The target was a HicB family protein from Eubacteriales.

Target sequence: MKNNYTYPAKIKRTVEEIVLEFVDFPNVIAIANSEEGLIEIAQEALALSILDCMDQGKEPPSASVVEEGAVYVHVWLPYYKNMAKEVYVKKTVTIPQWLDILAKENNVNFSACLVKGIKEELGI

Starting binder sequence: NPYMVGGKPVPLSEEDKQEVIRRIRELVPKEEFEQMSFREKMKVQREIERIVREVREESLRRAAQ

Predicted complex (target, then binder):
């Protein structure tokens, strides 16, 4: 099972929008107002299509080689697999009492903070 | 396979791109889509891909007339 996928895409700009089309996934497109928003949308759409292939017991297509005019969209698939599942487990942890008091006084969500902290430690 | 040339898919025409955009915006408004989580987007992704496929098929049928 591969974790990293990279596929070529072509971008076309209109007056109002930017459209990205994947060469190897002809029905997968991304539409956005800016290039920054476009890549994230393209990554999500690509990840979803790869996951759908796997759910059907199929391998994703081999990446094409495009000599000119392509951008390459990269996806780290485990990130998207986890977001698709969102299965939670219980963890028993301890923290300093002074921190617990401050967190409660400020209505801190302990689970959200723990998830954020773990993601930062893993670089995801 | 009419949307494959040399084993590679043929890009959408400009007219087909505009039709795809129109149908996607009827399915889900742009502002709503941008606020969706990944899980919410999973629910609509198959419909978006179906729209693209349908527009391609309609385009091919028109060209065959």
């Amino acid at each position: 099972m591969k974790n990293n996928y990279t596929y070529p895409a072509k971008i076309k700009r209109t007056v109002e929008e930017i459209v990205l089309e994947f060469v190897d996934f002809p029905n997968v497109i991304a539409i956005a107002n800016s290039e920054e928003g476009l890549i994230e949308i393209a990554q999500e759409a690509l990840a979803l299509s790869i996951l759908d292939c796997m759910d059907q017991g199929k391998e994703p297509p081999s990446a094409s080689v495009v000599e000119e005019g392509a951008v390459y969209v990269h996806v780290w698939l485990p990130y998207y697999k986890n977001m698709a599942k969102e299965v939670y487990v219980k963890k028993t942890v301890t923290i300093p009492q002074w921190l617990d008091i401050l967190a409660k006084e400020n209505n801190v969500n302990f689970s959200a903070c723990l998830v954020k902290g773990i993601k930062e430690e893993l670089g995801i | 396979n009419p949307y494959m040339v040399g084993g590679k898919p043929v890009p959408l025409s400009e007219e087909d791109k505009q039709e795809v955009i129109r149908r996607i915006r009827e399915l889900v408004p742009k502002e709503e889509f941008e606020q969706m989580s990944f899980r919410e987007k999973m629910k609509v992704q198959r419909e978006i891909e179906r729209i693209v496929r349908e527009v391609r098929e309609e385009s091919l049928r028109r060209a065959a007339q």

All structures and binding changes described here were computed predictions, not measurements.

Round 1 applied Y3W+K17V+K41Q+R56V to the starting binder, the first template. Y3 had no stable contact, K17 and K41 formed salt bridges with target E21 and E44, and R56 hydrogen-bonded to the backbone of target P26. Once these changes were made, the predicted interaction was severely undermined. No reliable complex emerged, possibly because several polar anchors vanished together.

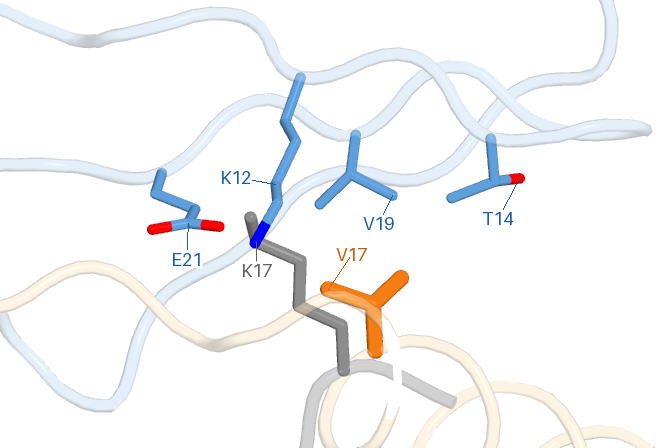
K17V near target K12, T14, V19 and E21, with the old side chain gray, the new one orange and target residues blue. The close-ups each come from a single predicted structure, whose polar contacts are dashed; the description keeps to bonds found in a majority of the models.

Round 2 tested I21A+R53H. I21 grazed target E17, V19 and I31, and R53 grazed target N27. In comparison to the template, this binder lost predicted affinity. H53 stayed near N27, but A21 no longer reached V19, suggesting that even light hydrophobic contact mattered there.

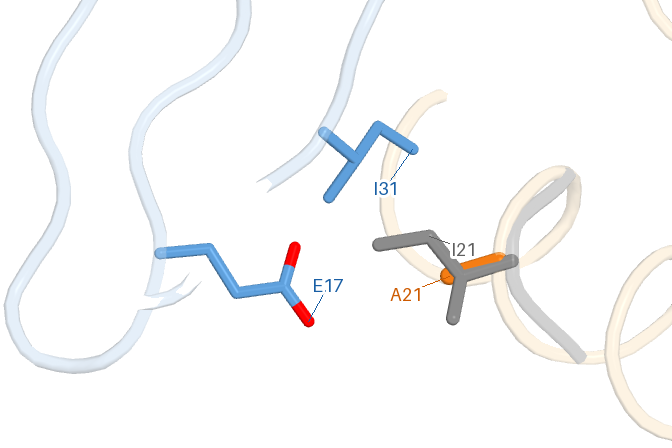
I21A near target E17 and I31, with the old binder laid onto the new pose.

Round 3 paired I24Y+K41Q. I24 lay loosely beside target I29 and I31, while K41 paired with target E44. With these in place, the target was predicted to be engaged less well. Y24 settled against I31, but neutral Q41 gave up the salt bridge, which may have outweighed that gain.

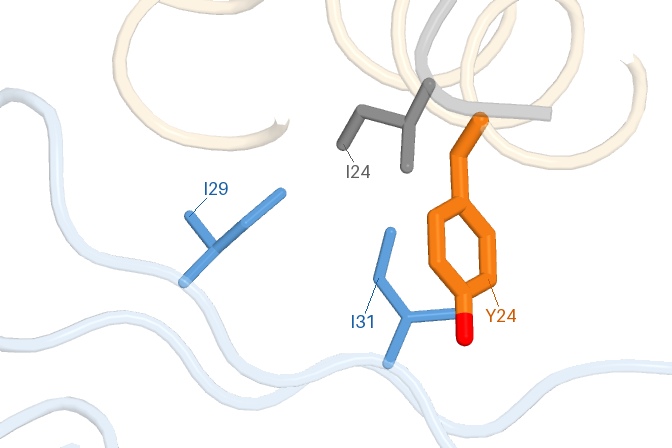
I24Y near target I29 and I31.

Round 4 introduced K30Y+R39W. K30 hydrogen-bonded to target N33, and R39 to the backbone of target A84. Relative to the template, the pair weakened the predicted interaction. Y30 lay against target A32 and N33, and W39 against A84 and E86, but aromatic contact apparently did not replace the lost hydrogen bonds.

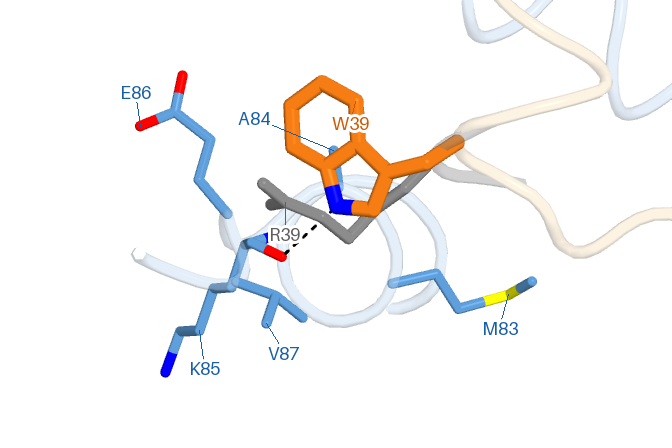
R39W near target M83, A84, K85, E86 and V87.

Round 5 combined L12A+K17V+R25E+F38I. L12 and K17 held target E21, R25 paired with target E17, and F38 nestled among target E44, L48, Y80, M83 and A84. Once these were made, predicted binding was greatly impaired. The complex could not be modelled reliably, so no single change could be blamed, although K17V had also featured in round 1.

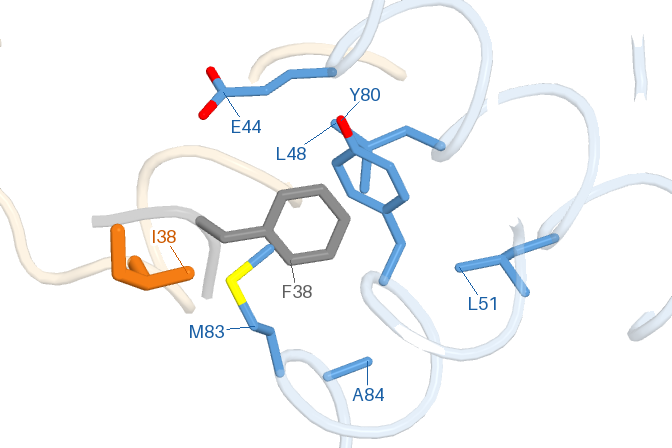
F38I near target E44, L48, L51, Y80, M83 and A84, with the variant laid onto the earlier design's pose.

Round 6 tested Q35R+R53H. Q35 had no lasting contact, and R53 only brushed target N27. In comparison to the template, this binder gained predicted affinity, and it became the new template. R35 and H53 added no contacts that explained the gain. The presence of R53H here made I21A the likelier cause of the loss in round 2.

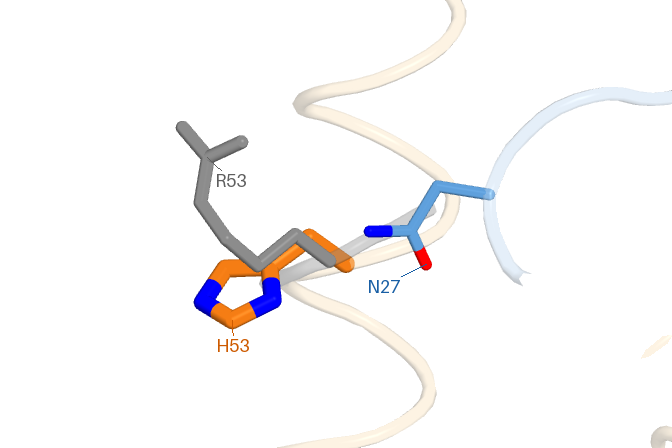
R53H near target N27.

Round 7 applied R25E+F38I, replacing the partner of target E17 and the ring beside target L48 and Y80. With these in place, the target was predicted to be engaged about as well, and the template was kept. E25 faced the like charge of E17, and I38 retained target L48, M83 and A84. A new salt bridge from binder R39 to target D55 may have compensated.

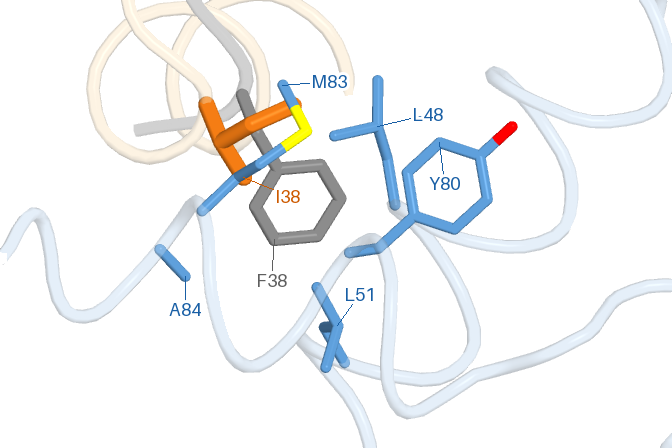
F38I near target L48, L51, Y80, M83 and A84, with the old binder laid onto the new pose.

Round 8 combined I21T+R25E+K30S+R39K. I21 rested against target E17, V19 and I31, R25 paired with E17, K30 skimmed target N33, and R39 bonded to the target backbone at A84 and K85. Relative to the template, the set made the predicted interaction far weaker. The binder adopted another pose, with T21, E25 and S30 at target N4 and K39 unengaged. Losing hydrophobic and polar anchors together probably unseated it.

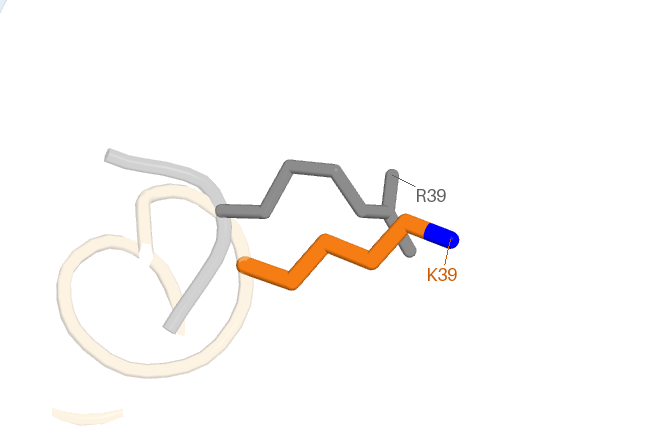
R39K, with the old binder laid onto the new pose and no target residue close enough to be drawn.

Round 9 tested I21V+M42F. I21 covered target E17, V19 and I31, and M42 touched target L48 and A84. Once both were changed, the predicted interaction was weakened. F42 additionally reached target L51, but V21 kept only I31, again suggesting a cost to shortening position 21.

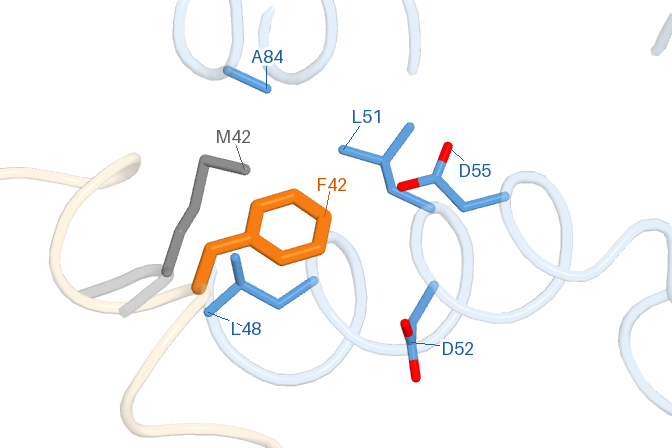
M42F near target L48, L51, D52, D55 and A84.

Round 10 introduced K17I+M42R. K17 lay against target K12 and V19, and M42 against target L48 and A84. In comparison to the template, this binder showed higher predicted affinity, and both changes were carried forward. I17 made only light contacts, while R42 kept L48 and formed salt bridges with target D52 and D55. Arginine plausibly suited a hydrophobic patch with an acidic rim, though its contribution was not isolated.

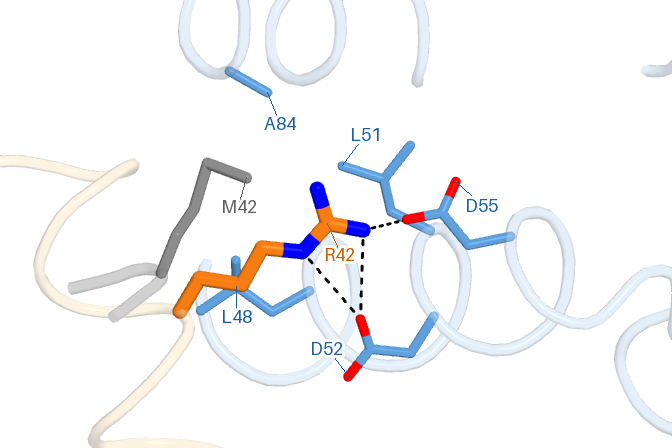
M42R near target L48, L51, D52, D55 and A84.

Round 11 combined L12M+I17K+R25K+R56A. L12 made backbone hydrogen bonds with target K12 and E21, I17 sat loosely nearby, R25 paired with target E17, and R56 held target E21 and P26. With these in place, the target was predicted to be engaged far worse. No dependable pose was found. Since alanine could supply neither the salt bridge nor the side-chain hydrogen bond of R56, that change was a plausible contributor.

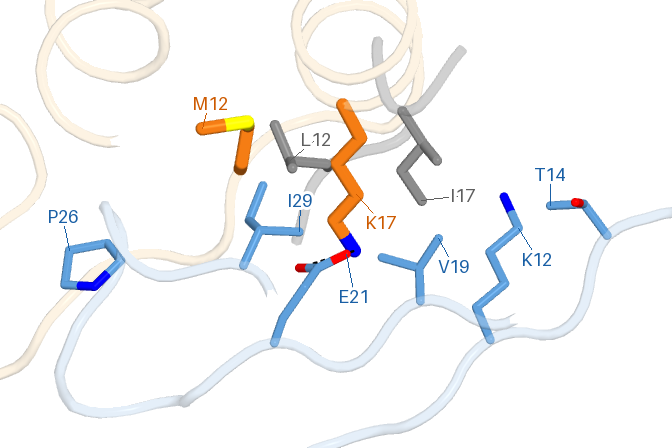
I17K and L12M near target K12, T14, V19, E21, P26 and I29.

Round 12 applied P2N+V20I+I24W+K30R. P2 had no stable contact, V20 grazed target I29, I24 grazed target I29 and I31, and K30 bonded to target N33. Relative to the template, the set strengthened the predicted interaction, and it was adopted. N2 stayed free, I20 pressed against I29, W24 covered I29 and I31, and R30 paired with target E17. Binder Y3 and M4 also gained contacts at target N27 and P26. Fuller coverage of the hydrophobic strand probably helped, although the changes could not be credited separately.

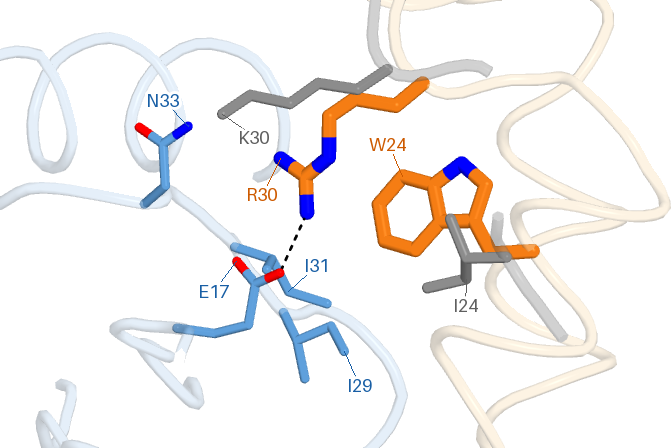
K30R and I24W near target E17, I29, I31 and N33.

Round 13 tested K8R+E14D. K8 brushed target V23, V65 and V66, and E14 touched target T14. Once these were made, the predicted interaction was essentially preserved, and the template stood. R8 remained peripheral. D14 paired with target K12, perhaps offsetting the loss of the salt bridge from binder R25 to target E17.

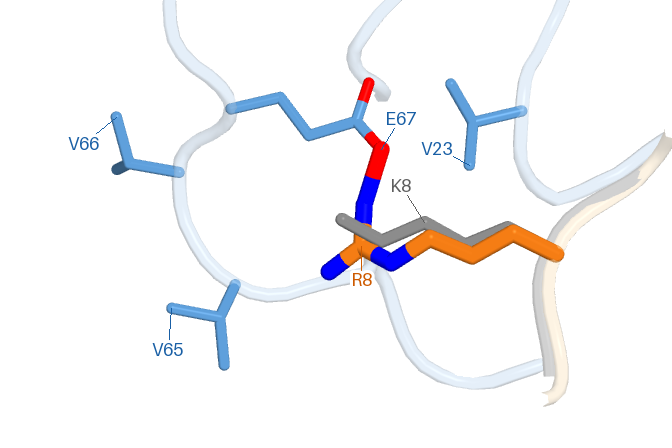
K8R near target V23, V65, V66 and E67.

Round 14 combined E14S+Q18H+F38L+R39E. E14 and Q18 bordered target T14, F38 filled the patch around target L48 and Y80, and R39 engaged target A84, K85 and E86. In comparison to the template, this binder showed little change in predicted affinity and was not retained. S14 and H18 made no lasting contacts, and E39 approached the like charge of E86. L38 preserved much of the packing, and binder R42 regained target D52, which may have balanced the losses.

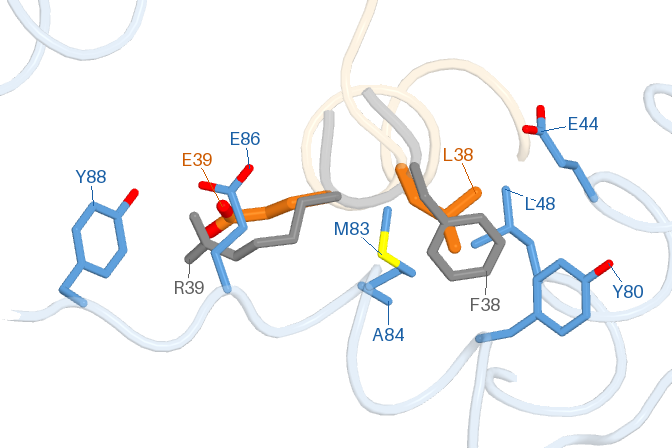
F38L and R39E near target E44, L48, Y80, M83, A84, E86 and Y88.

Round 15 paired F38L+E49N. F38 occupied the same patch, while E49 touched target N27 and V28 and hydrogen-bonded to target S49. With these in place, the target was predicted to be engaged about as well, leaving the template unchanged. L38 kept target E44, Y80, M83 and A84, and N49 kept N27 and the hydrogen bond, so neither the ring nor the charge appeared essential.

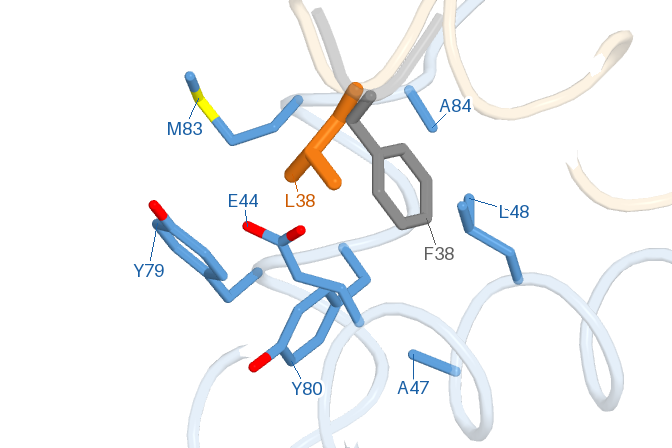
F38L near target E44, A47, L48, Y79, Y80, M83 and A84.

Round 16 combined P11V+I21V+E49A+R56E. P11 skimmed target K12 and E21, I21 touched target E17 and I31, E49 bonded to target S49, and R56 held target E21 and P26. Relative to the template, the set made the predicted interaction much weaker. V21 kept its partners, but V11 lost contact, A49 lost the hydrogen bond and E56 merely grazed target N27. Binder Y3 and M4 also left P26, suggesting that reversing the charge at position 56 helped loosen this region.

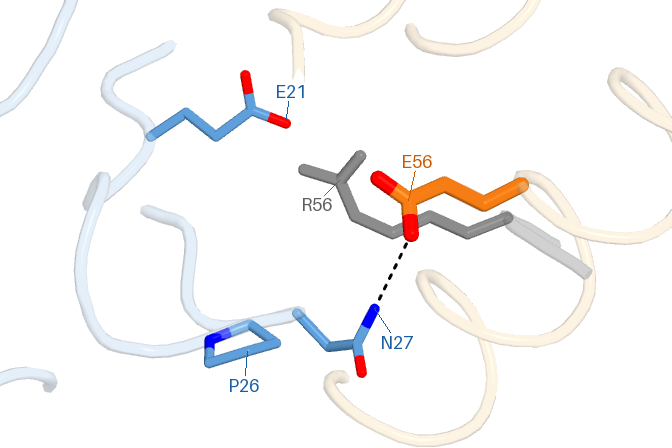
R56E near target E21, P26 and N27.

The best design came from round 12 and carried P2N+K17I+V20I+I24W+K30R+Q35R+M42R+R53H. It had a confidently modelled interface and was predicted to bind far better than the starting binder.

Final sequence: NNYMVGGKPVPLSEEDIQEIIRRWRELVPREEFERMSFREKRKVQREIERIVHEVREESLRRAAQ

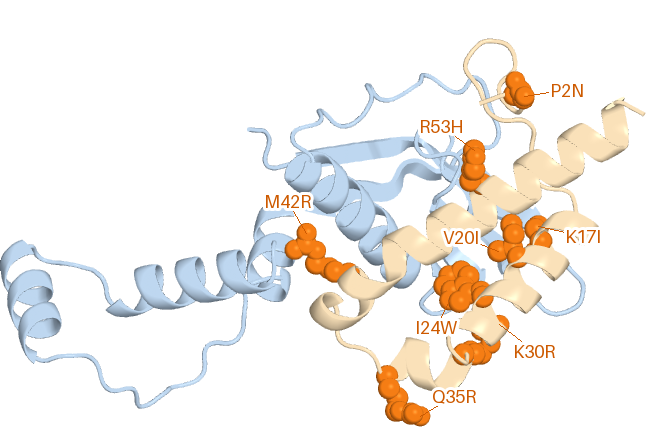
The final complex, with the target pale blue, the binder pale orange and side chains differing from the start as orange spheres.

Overall, the predictions favored hydrophobic coverage of two target surfaces, bordered by positive charge. The strand residues I29 and I31 were best covered by binder I20, I21 and W24. The helical patch around target L48, Y80 and A84 needed a sizeable hydrophobic residue at binder position 38, where leucine and isoleucine were tolerated in place of phenylalanine. Target E17, E44, D55 and E21 were met by binder R30, K41, R42 and R56, respectively. Binder L12 supplied backbone hydrogen bonds, and position 49 suited a polar side chain able to reach target S49. The charges at binder positions 25 and 39 were more negotiable.

The predictions argued against shortening binder I21, neutralizing K41, or replacing L12 or R56. Every variant that did so fared worse, though always with other changes present, so each of these cautions remained an inference.